Q: The target is a Nudix hydrolase domain-containing protein from Actinomycetes.

Target sequence: MRRNIATFTRATDEKCVTTPVRGRTAAVTVSVLDADRDAHVLMIKRAPRGLNSGQWALPGGRIDPGETATEAALRELYEEVGLQLTEDHIVGALDDFVTDSGFVITPIVAVVTGSPRLQRNPAEVQSLHRIPLDRLVSDDLPRWAPTPEGPLLQMPLRSNMVVHAPTGAILLQFREVALLGRHITVAGLQQPAFTRV

Starting binder: SLDEFLNSGGTEEDRKDHKRSNFQEIQSLMMMEYDFEDKPPTREQQKQVFRRFLNFYGLPDDEKTVDEVHAFYEEQGRIDEEEDRQ

This is the structural model for those sequences.
């Protein structure tokens, strides 16, 4: 896993371009908790905001002025789940994901050895969830649901958790690059019909 | 019809899973449009998402059908919150 991410060349590090974003940038963390024989990715269910039930997401938030994507990812990770990491835990970044509204999400990959104590911030996080890496590499992922507009990406991680883009697409690239050692880019992920609607 | 679409499936568990999947799909559309915004989406903004969902599946998008998606979304949200407390 660490070697696969360390050798991954981001499309944004070359000539892969995102549309210019008017200060609409965010960072999320793919946090791998490598506890004993069970490694898992940390996910959250966001606290309800006004009229909506919480969404399945990775820890993260907006990048503040003067902040790097890594700094934002680590700050938000601490604020939301009480996990304090440093750049020594960072193994790399995945491709930027651009939402339909023009937000640019930078996924930062971090690895933590052991079982760190987590402290949920209930103002932002409804619940914490650990997804085994064995689930992420399962042969039944990804799931492509047919629609009139084309196939829709789904990541069914639990019976009550079907994750769509953007989070599902980020998890798919993490699965392919970091866990399976495949060389794919954002261009290979854009085909999900749902993310283009 | 929307009701037929949302109640698709063979077993009761299949139908429940189908509803949950559609609910989470609508949540993802909200995320794609309004994630990281400082304010929750307004009702009119929600209606636009509900129309996108209907259009994506080739379903009618008249005001009555949009209101039915809204009611479905609110009910599934309530069920989802209740299940999280378990």
């Amino acid at each position: 896993m660490r070697r696969n991410i360390a050798t991954f060349t981001r499309a944004t590090d070359e000539k892969c371009v995102t549309t210019p974003v008017r200060g609409r940038t965010a960072a999320v963390t793919v946090s791998v908790l490598d506890a004993d024989r069970d490694a898992h990715v940390l996910m959250i269910k966001r606290a309800p905001r006004g009229l909506n039930s919480g969404q399945w997401a990775l820890p993260g938030g907006r990048i503040d002025p003067g902040e790097t994507a890594t700094e934002a990812a680590l700050r938000e990770l601490y604020e939301e789940v009480g996990l304090q990491l440093t750049e020594d835990h960072i193994v790399g970044a995945l491709d930027d994901f651009v939402t339909d509204s023009g937000f640019v999400i930078t996924p930062i990959v971090a690895v933590v050895t052991g079982s760190p104590r987590l402290q949920r911030n209930p103002a932002e996080v409804q619940s914490l969830h650990r997804i085994p890496l064995d689930r992420l590499v399962s042969d039944d992922l990804p799931r492509w649901a047919p629609t009139p507009e084309g196939p829709l990406l789904q990541m069914p991680l639990r019976s009550n958790m079907v994750v769509h883009a953007p989070t599902g697409a980020i998890l798919l690239q993490f699965r392919e690059v970091a866990l399976l050692g495949r060389h794919i880019t954002v261009a290979g992920l854009q085909q999900p019909a749902f993310t283009r609607v | 019809s929307l009701d037929e679409f949302l109640n698709s499936g063979g077993t009761e568990e299949d139908r429940k899973d189908h509803k949950r999947s559609n609910f989470q799909e609508i949540q993802s559309l909200m995320m794609m449009e309004y994630d990281f915004e400082d304010k929750p989406p307004t009702r009119e903004q929600q209606k636009q998402v509900f129309r996108r969902f209907l259009n994506f599946y080739g379903l009618p998008d008249d005001e009555k059908t949009v209101d039915e998606v809204h009611a479905f979304y609110e009910e599934q949200g309530r069920i989802d919150e209740e299940e999280d407390r378990q």

A: All structures here are modelled, and every effect on binding is predicted rather than measured.

Q: What does S28L+R52W do to the binder?

A: It comes out behind in the prediction, with no reliable placement on the target. Originally, S28 in helix 2 rests against target H164 and hydrogen bonds to the A165 backbone, while R52 in helix 3 forms a salt bridge with target D100. Bulky replacements may crowd these sites or sacrifice polar contacts, but their effects cannot be separated.

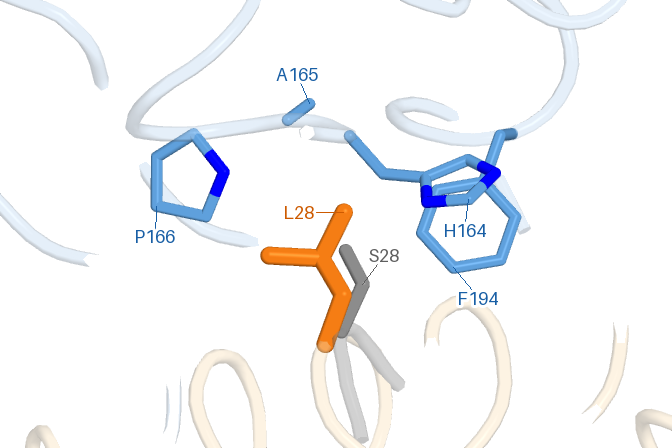
S28L overlaid on the starting pose near target H164 and A165, with the old side chain gray, the new one orange and target residues blue. In every panel, a dashed line is a polar contact in that particular model; the text follows the consensus of the predictions, so the two can differ.

Q: How about D17T+F56W, again from the start?

A: This pair also falls behind. Binder D17 in helix 2 only grazes target S159, whereas F56 in helix 3 lies against target T147, E149, L152 and V197. The variant's binding position is uncertain, so the contacts cannot say which substitution is responsible.

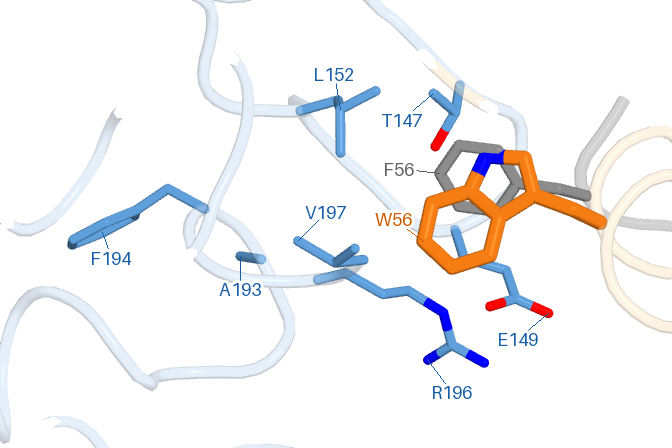
F56W beside target T147, E149 and L152.

Q: And F36L+G77N?

A: That step lands far behind, without a dependable model of the complex. The binder's loop residue F36 nestles among target A26, G61, F103 and I105, and leucine may fill that space less well than a flat ring. Adding a side chain at G77, in helix 4 near target S53, could also contribute.

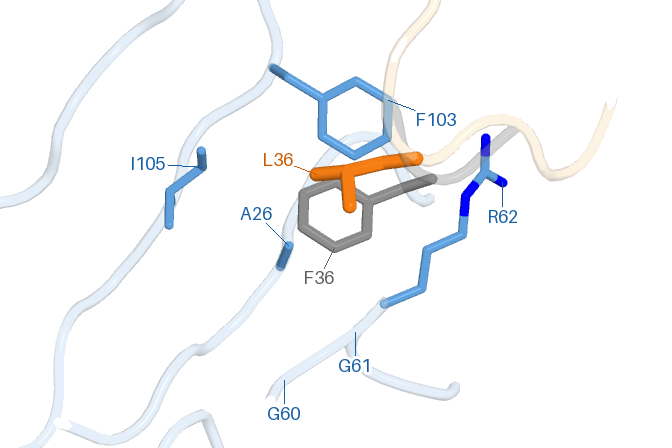
F36L among target A26, G61, F103 and I105.

Q: What happens with S21T+D35G?

A: It comes out far ahead in the prediction and becomes the parent sequence, on which further substitutions are made. In helix 2, S21's hydrogen bond to target Q154 gives way to light contact between T21 and target Q154, V162 and H164. Loop position 35 hardly touches the target before or after. Nearby, binder M32 gains backbone hydrogen bonds with target D100 and S101, although binder E37 loses its links to target R49 and R62. Glycine's flexibility may let the backbone settle better, but neither substitution is tested alone.

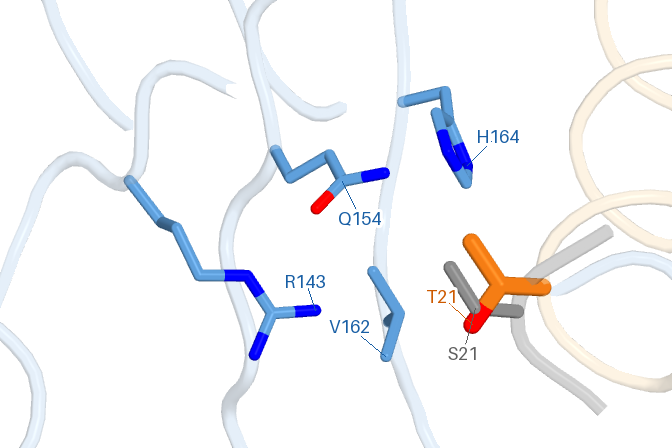
S21T near target Q154, V162 and H164.

Q: How does R20D+S28P compare with that parent sequence?

A: It trails by a wide margin and cannot be placed with confidence. In the parent sequence, R20 leans on target N160, and S28 meets target H164 and A165. Proline lacks the backbone hydrogen that a helix uses for bonding, so it may distort helix 2, while R20D shortens a side chain and reverses its charge on the same helix.

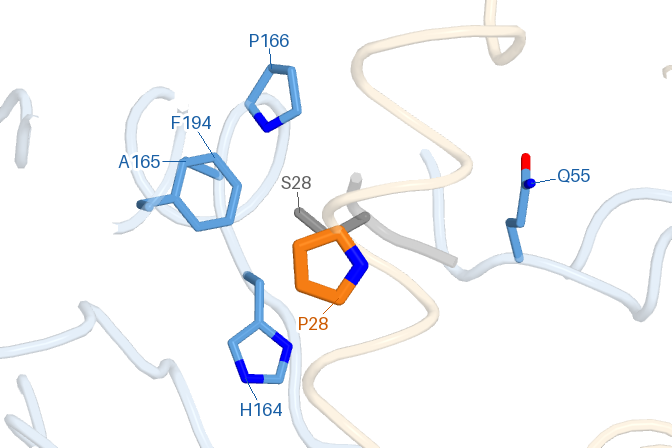
S28P near target H164, A165 and P166.

Q: What about E25F alone?

A: The prediction puts it far ahead, and it joins the parent sequence. Both side chains reach from helix 2 to target L152 and H164. An aromatic ring probably suits this leucine and histidine surface better than a carboxylate, which is costly to remove from water. The gain comes even though binder S28 loses its hydrogen bond to target A165.

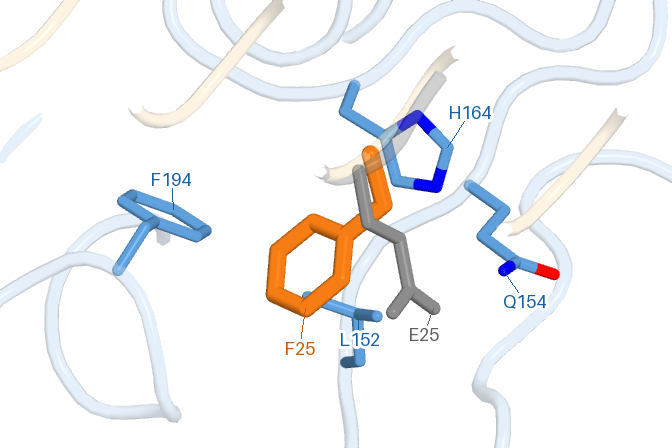
E25F beside target L152 and H164.

Q: Where does T21Q+F25L land?

A: Behind the parent sequence. Binder Q21 still touches target V162, and L25 keeps target L152 and H164 while adding F194. Binder Q27 and S28 even gain hydrogen bonds, so the contacts offer no obvious explanation. The ring at 25 or the compact threonine at 21 may simply fit better.

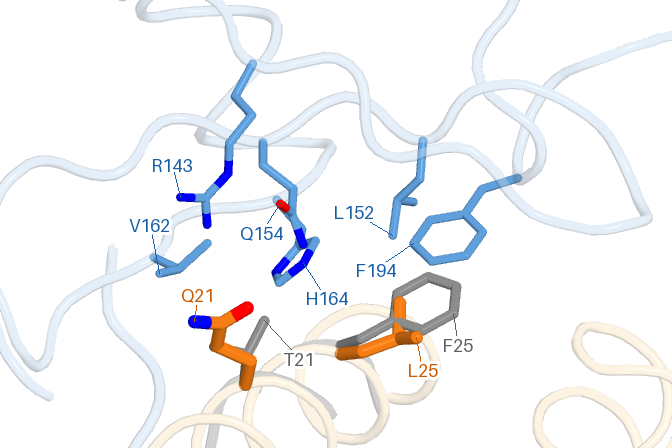
T21Q+F25L near target L152, V162, H164 and F194.

Q: What does N55Y do?

A: It comes out about level and is not kept. N55 in helix 3 just brushes target E149, whereas tyrosine hydrogen bonds to it and also lies against target F194. Extra contacts at this position do not translate into better predicted binding.

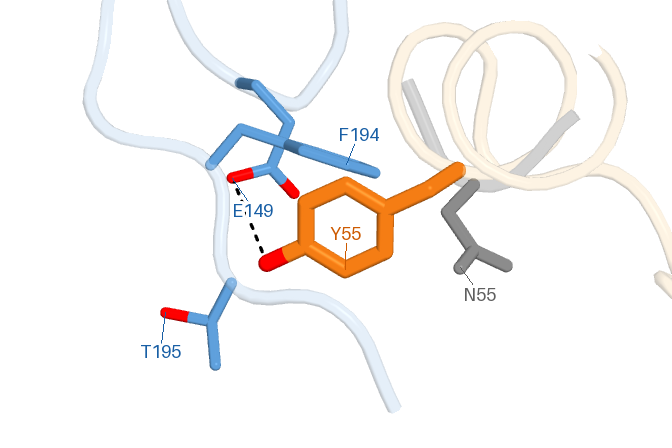
N55Y beside target E149 and F194.

Q: And D38Q+Y57L?

A: The prediction is essentially unchanged, and the parent sequence stays. In the binder's loop, D38's salt bridge with target R62 becomes a simple contact. In helix 3, Y57 rests on target T147, while leucine only skims P148. Neither original interaction appears essential.

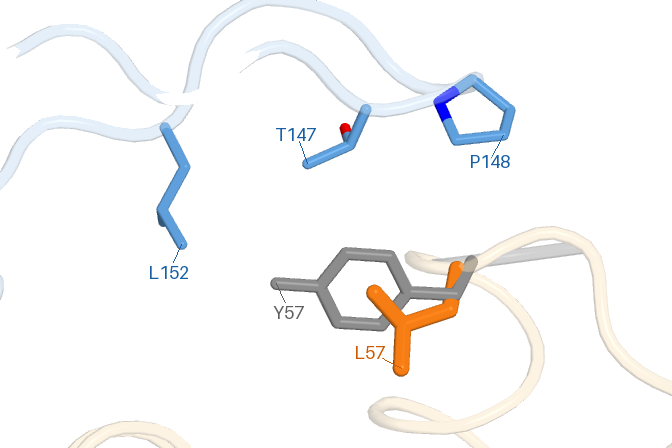
Y57L near target T147 and P148.

Q: How does Q24V+E33Y fare?

A: This step comes out far behind. From helix 2, Q24 hydrogen bonds to the target backbone at N160 and V162, which valine's side chain cannot do; it touches target H164 instead. Binder Y33 removes a negative charge near target D100, but binder R52 loses its salt bridge to that residue. The lost polar bonds are a plausible cause, though the damage cannot be assigned to one substitution.

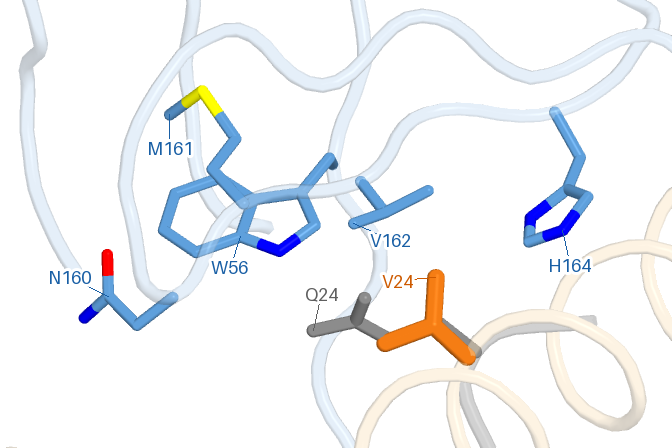
Q24V near target N160, V162 and H164.

Q: What about D38F+N55V?

A: It roughly ties with the parent sequence, which is retained. Binder F38 lies against target R62 in place of the salt bridge, and V55, like asparagine, scarcely reaches target E149. Both positions seem tolerant of quite different chemistry.

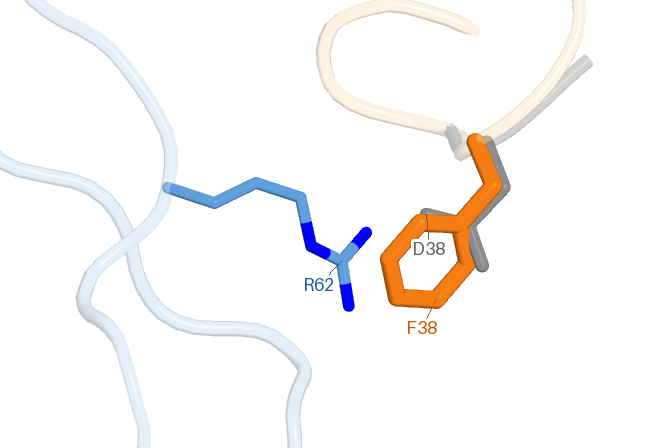
D38F beside target R62.

Q: What comes of Q24T+F56Y?

A: The pair falls behind in the prediction. Binder T24 keeps a hydrogen bond to target V162 and adds one to H164, but loses the one to N160. Binder Y56 leaves target T147 and L152 and bonds to the backbone of A193 and F194. Threonine's shorter reach or the ring's shift could outweigh the new bonds.

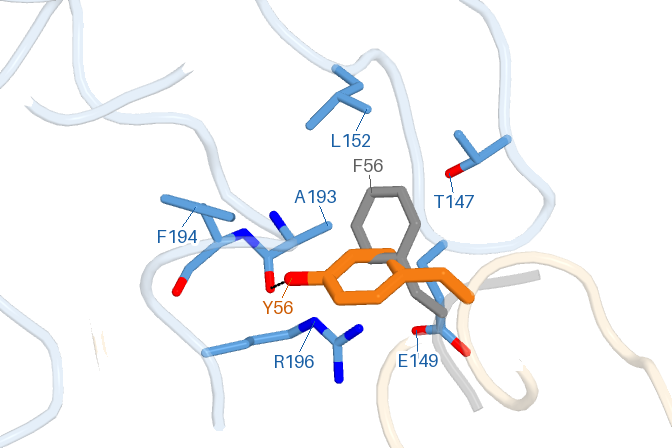
F56Y among target T147, L152, A193 and F194.

Q: And M32N+Y34L, both in helix 2?

A: They come out about even and are not carried forward. Binder N32 gives up methionine's contacts with target F97 and P166 but hydrogen bonds to D100, while L34 sits more fully against target L51 than tyrosine does. The salt bridge to target R62 passes from binder D38 to E37. Gains and losses may cancel.

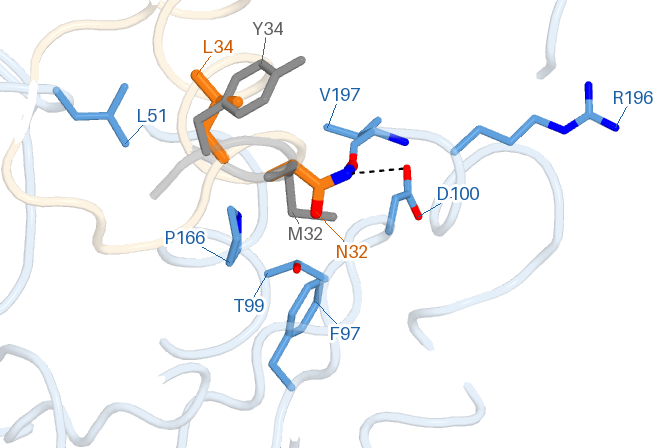
M32N+Y34L near target L51, F97, D100 and P166.

Q: How does E81V do?

A: It comes out behind. E81 in helix 4 only grazes target P48, and valine makes fuller contact there, but neighbouring binder D80 loses its salt bridge with target K45. That loss, or valine's poor fit to helical geometry, may outweigh the added packing.

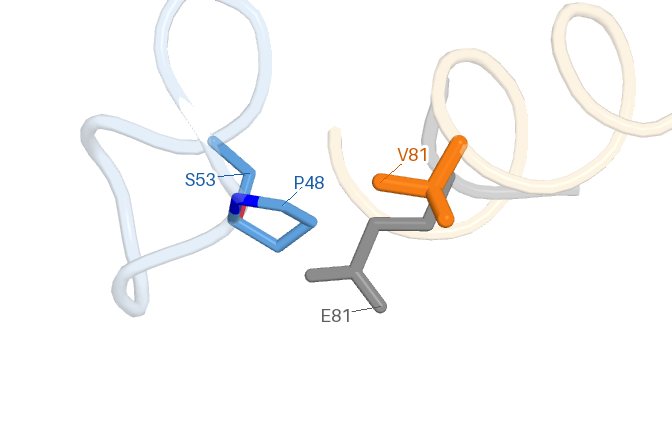
E81V near target P48 and S53.

Q: What about D38G+E81D?

A: The prediction places this behind too. Binder G38 loses the salt bridge with target R62, and D81 brushes target S53 instead of P48. Since variants with glutamine or phenylalanine at 38 hold level, the missing charge alone is an unlikely cause. Removing that side chain altogether, or shortening the one at 81, may matter more.

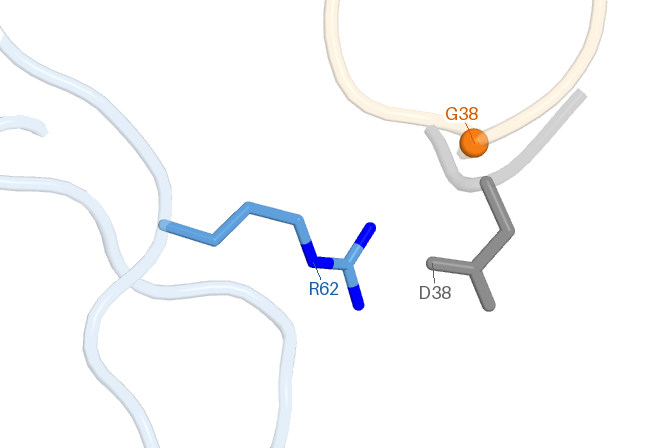
D38G beside target R62.

Q: Where does T21M+E81N stand?

A: It trails the parent sequence. Binder M21 touches target V162 as threonine does, and N81 gains contact with target S53 and a hydrogen bond to Q126. These contacts do not explain the setback, although each variant that replaces binder E81 falls behind.

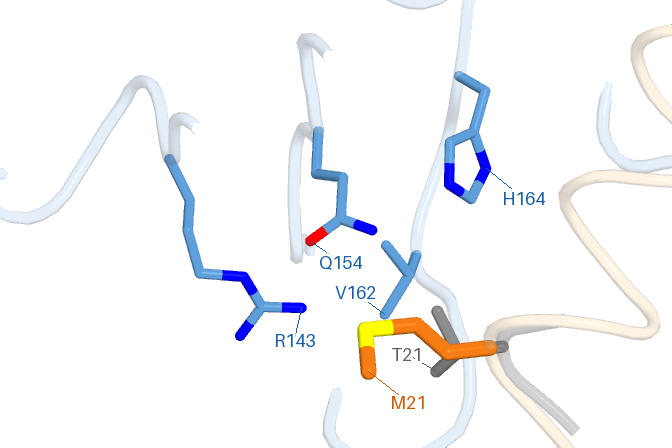
T21M near target Q154, V162 and H164.

Q: What happens with S28L+D84T?

A: It drops far behind, and no trustworthy bound arrangement emerges. In the parent sequence, S28 sits against target H164, and D84 in helix 4 pairs with target K45, a salt bridge threonine cannot make. Every variant replacing S28 loses a clear placement, which suggests there is little room at that site, though each carries a second substitution.

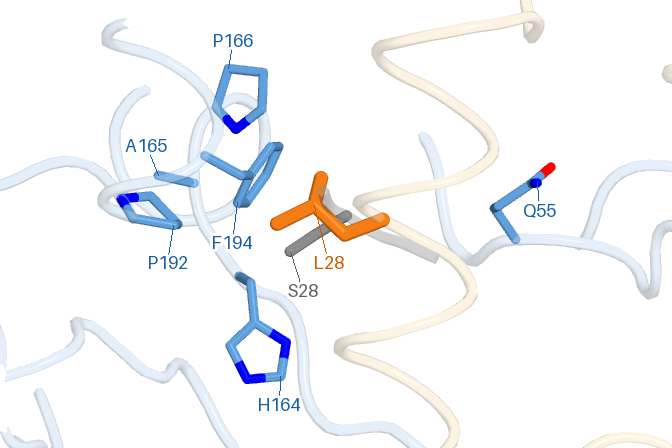
S28L among target Q55, H164, A165 and P166.

Q: And E33M+F56W?

A: This step comes out ahead in the prediction and becomes the parent sequence. Binder M33 removes the like-charge pairing with target D100, though a backbone hydrogen bond to S101 is lost. Binder W56 keeps target T147, E149 and L152, reaches F194 and hydrogen bonds to T147, and binder M32 adds contact with target A165. Charge relief and the larger ring may both help. F56W also appears in the losing pair with D17T, so its companion or the surrounding sequence seems to matter.

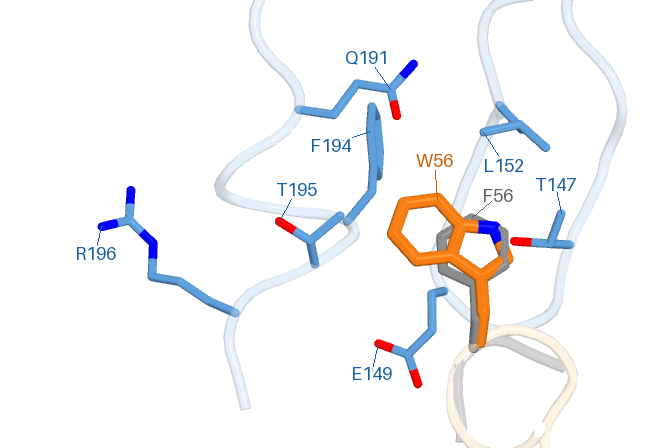
F56W among target T147, E149, L152 and F194.

Q: Which design is best overall?

A: The one carrying S21T+E25F+E33M+D35G+F56W, which is far ahead of the start in the prediction and has a confidently modelled interface.

Its sequence: SLDEFLNSGGTEEDRKDHKRTNFQFIQSLMMMMYGFEDKPPTREQQKQVFRRFLNWYGLPDDEKTVDEVHAFYEEQGRIDEEEDRQ

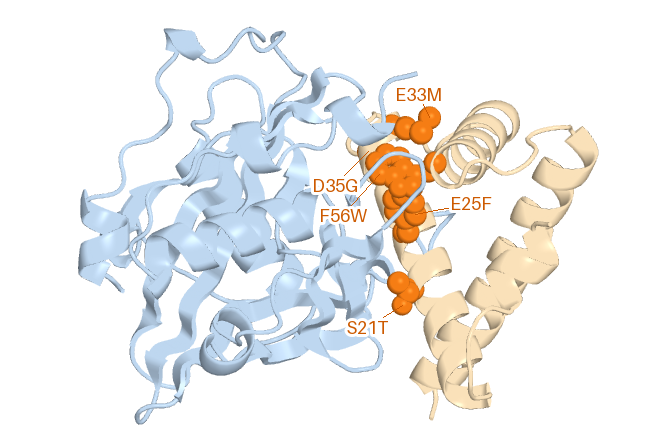
The whole final complex, with the target pale blue, the binder pale orange and side chains that differ from the start as orange spheres.

Q: What does this target want from a binder?

A: The predictions favor an interface centred on helix 2. The clearest evidence is for phenylalanine at binder position 25, against target L152 and H164. Paired substitutions suggest a compact threonine at 21, a glutamine at 24 long enough to bond to the target backbone at N160 and V162, a small serine at 28 and an uncharged methionine at 33, near target D100. Binder M32 supplies both packing and backbone bonds, though asparagine is tolerated alongside Y34L.

Beyond that helix, the favored binder has a flexible G35, an aromatic F36 against target F103 and I105, and a broad W56 between target T147 and F194. It retains E81 and complementary charges, with R52 facing target D100, and D80 and D84 facing target K45. Binder positions 38 and 55 accept several side chains.

The predictions disfavor variants with leucine or proline at 28, shorter side chains at 24, leucine for the rings at 25 or 36, or glycine at 38. Additional contacts alone do not reliably improve predicted binding.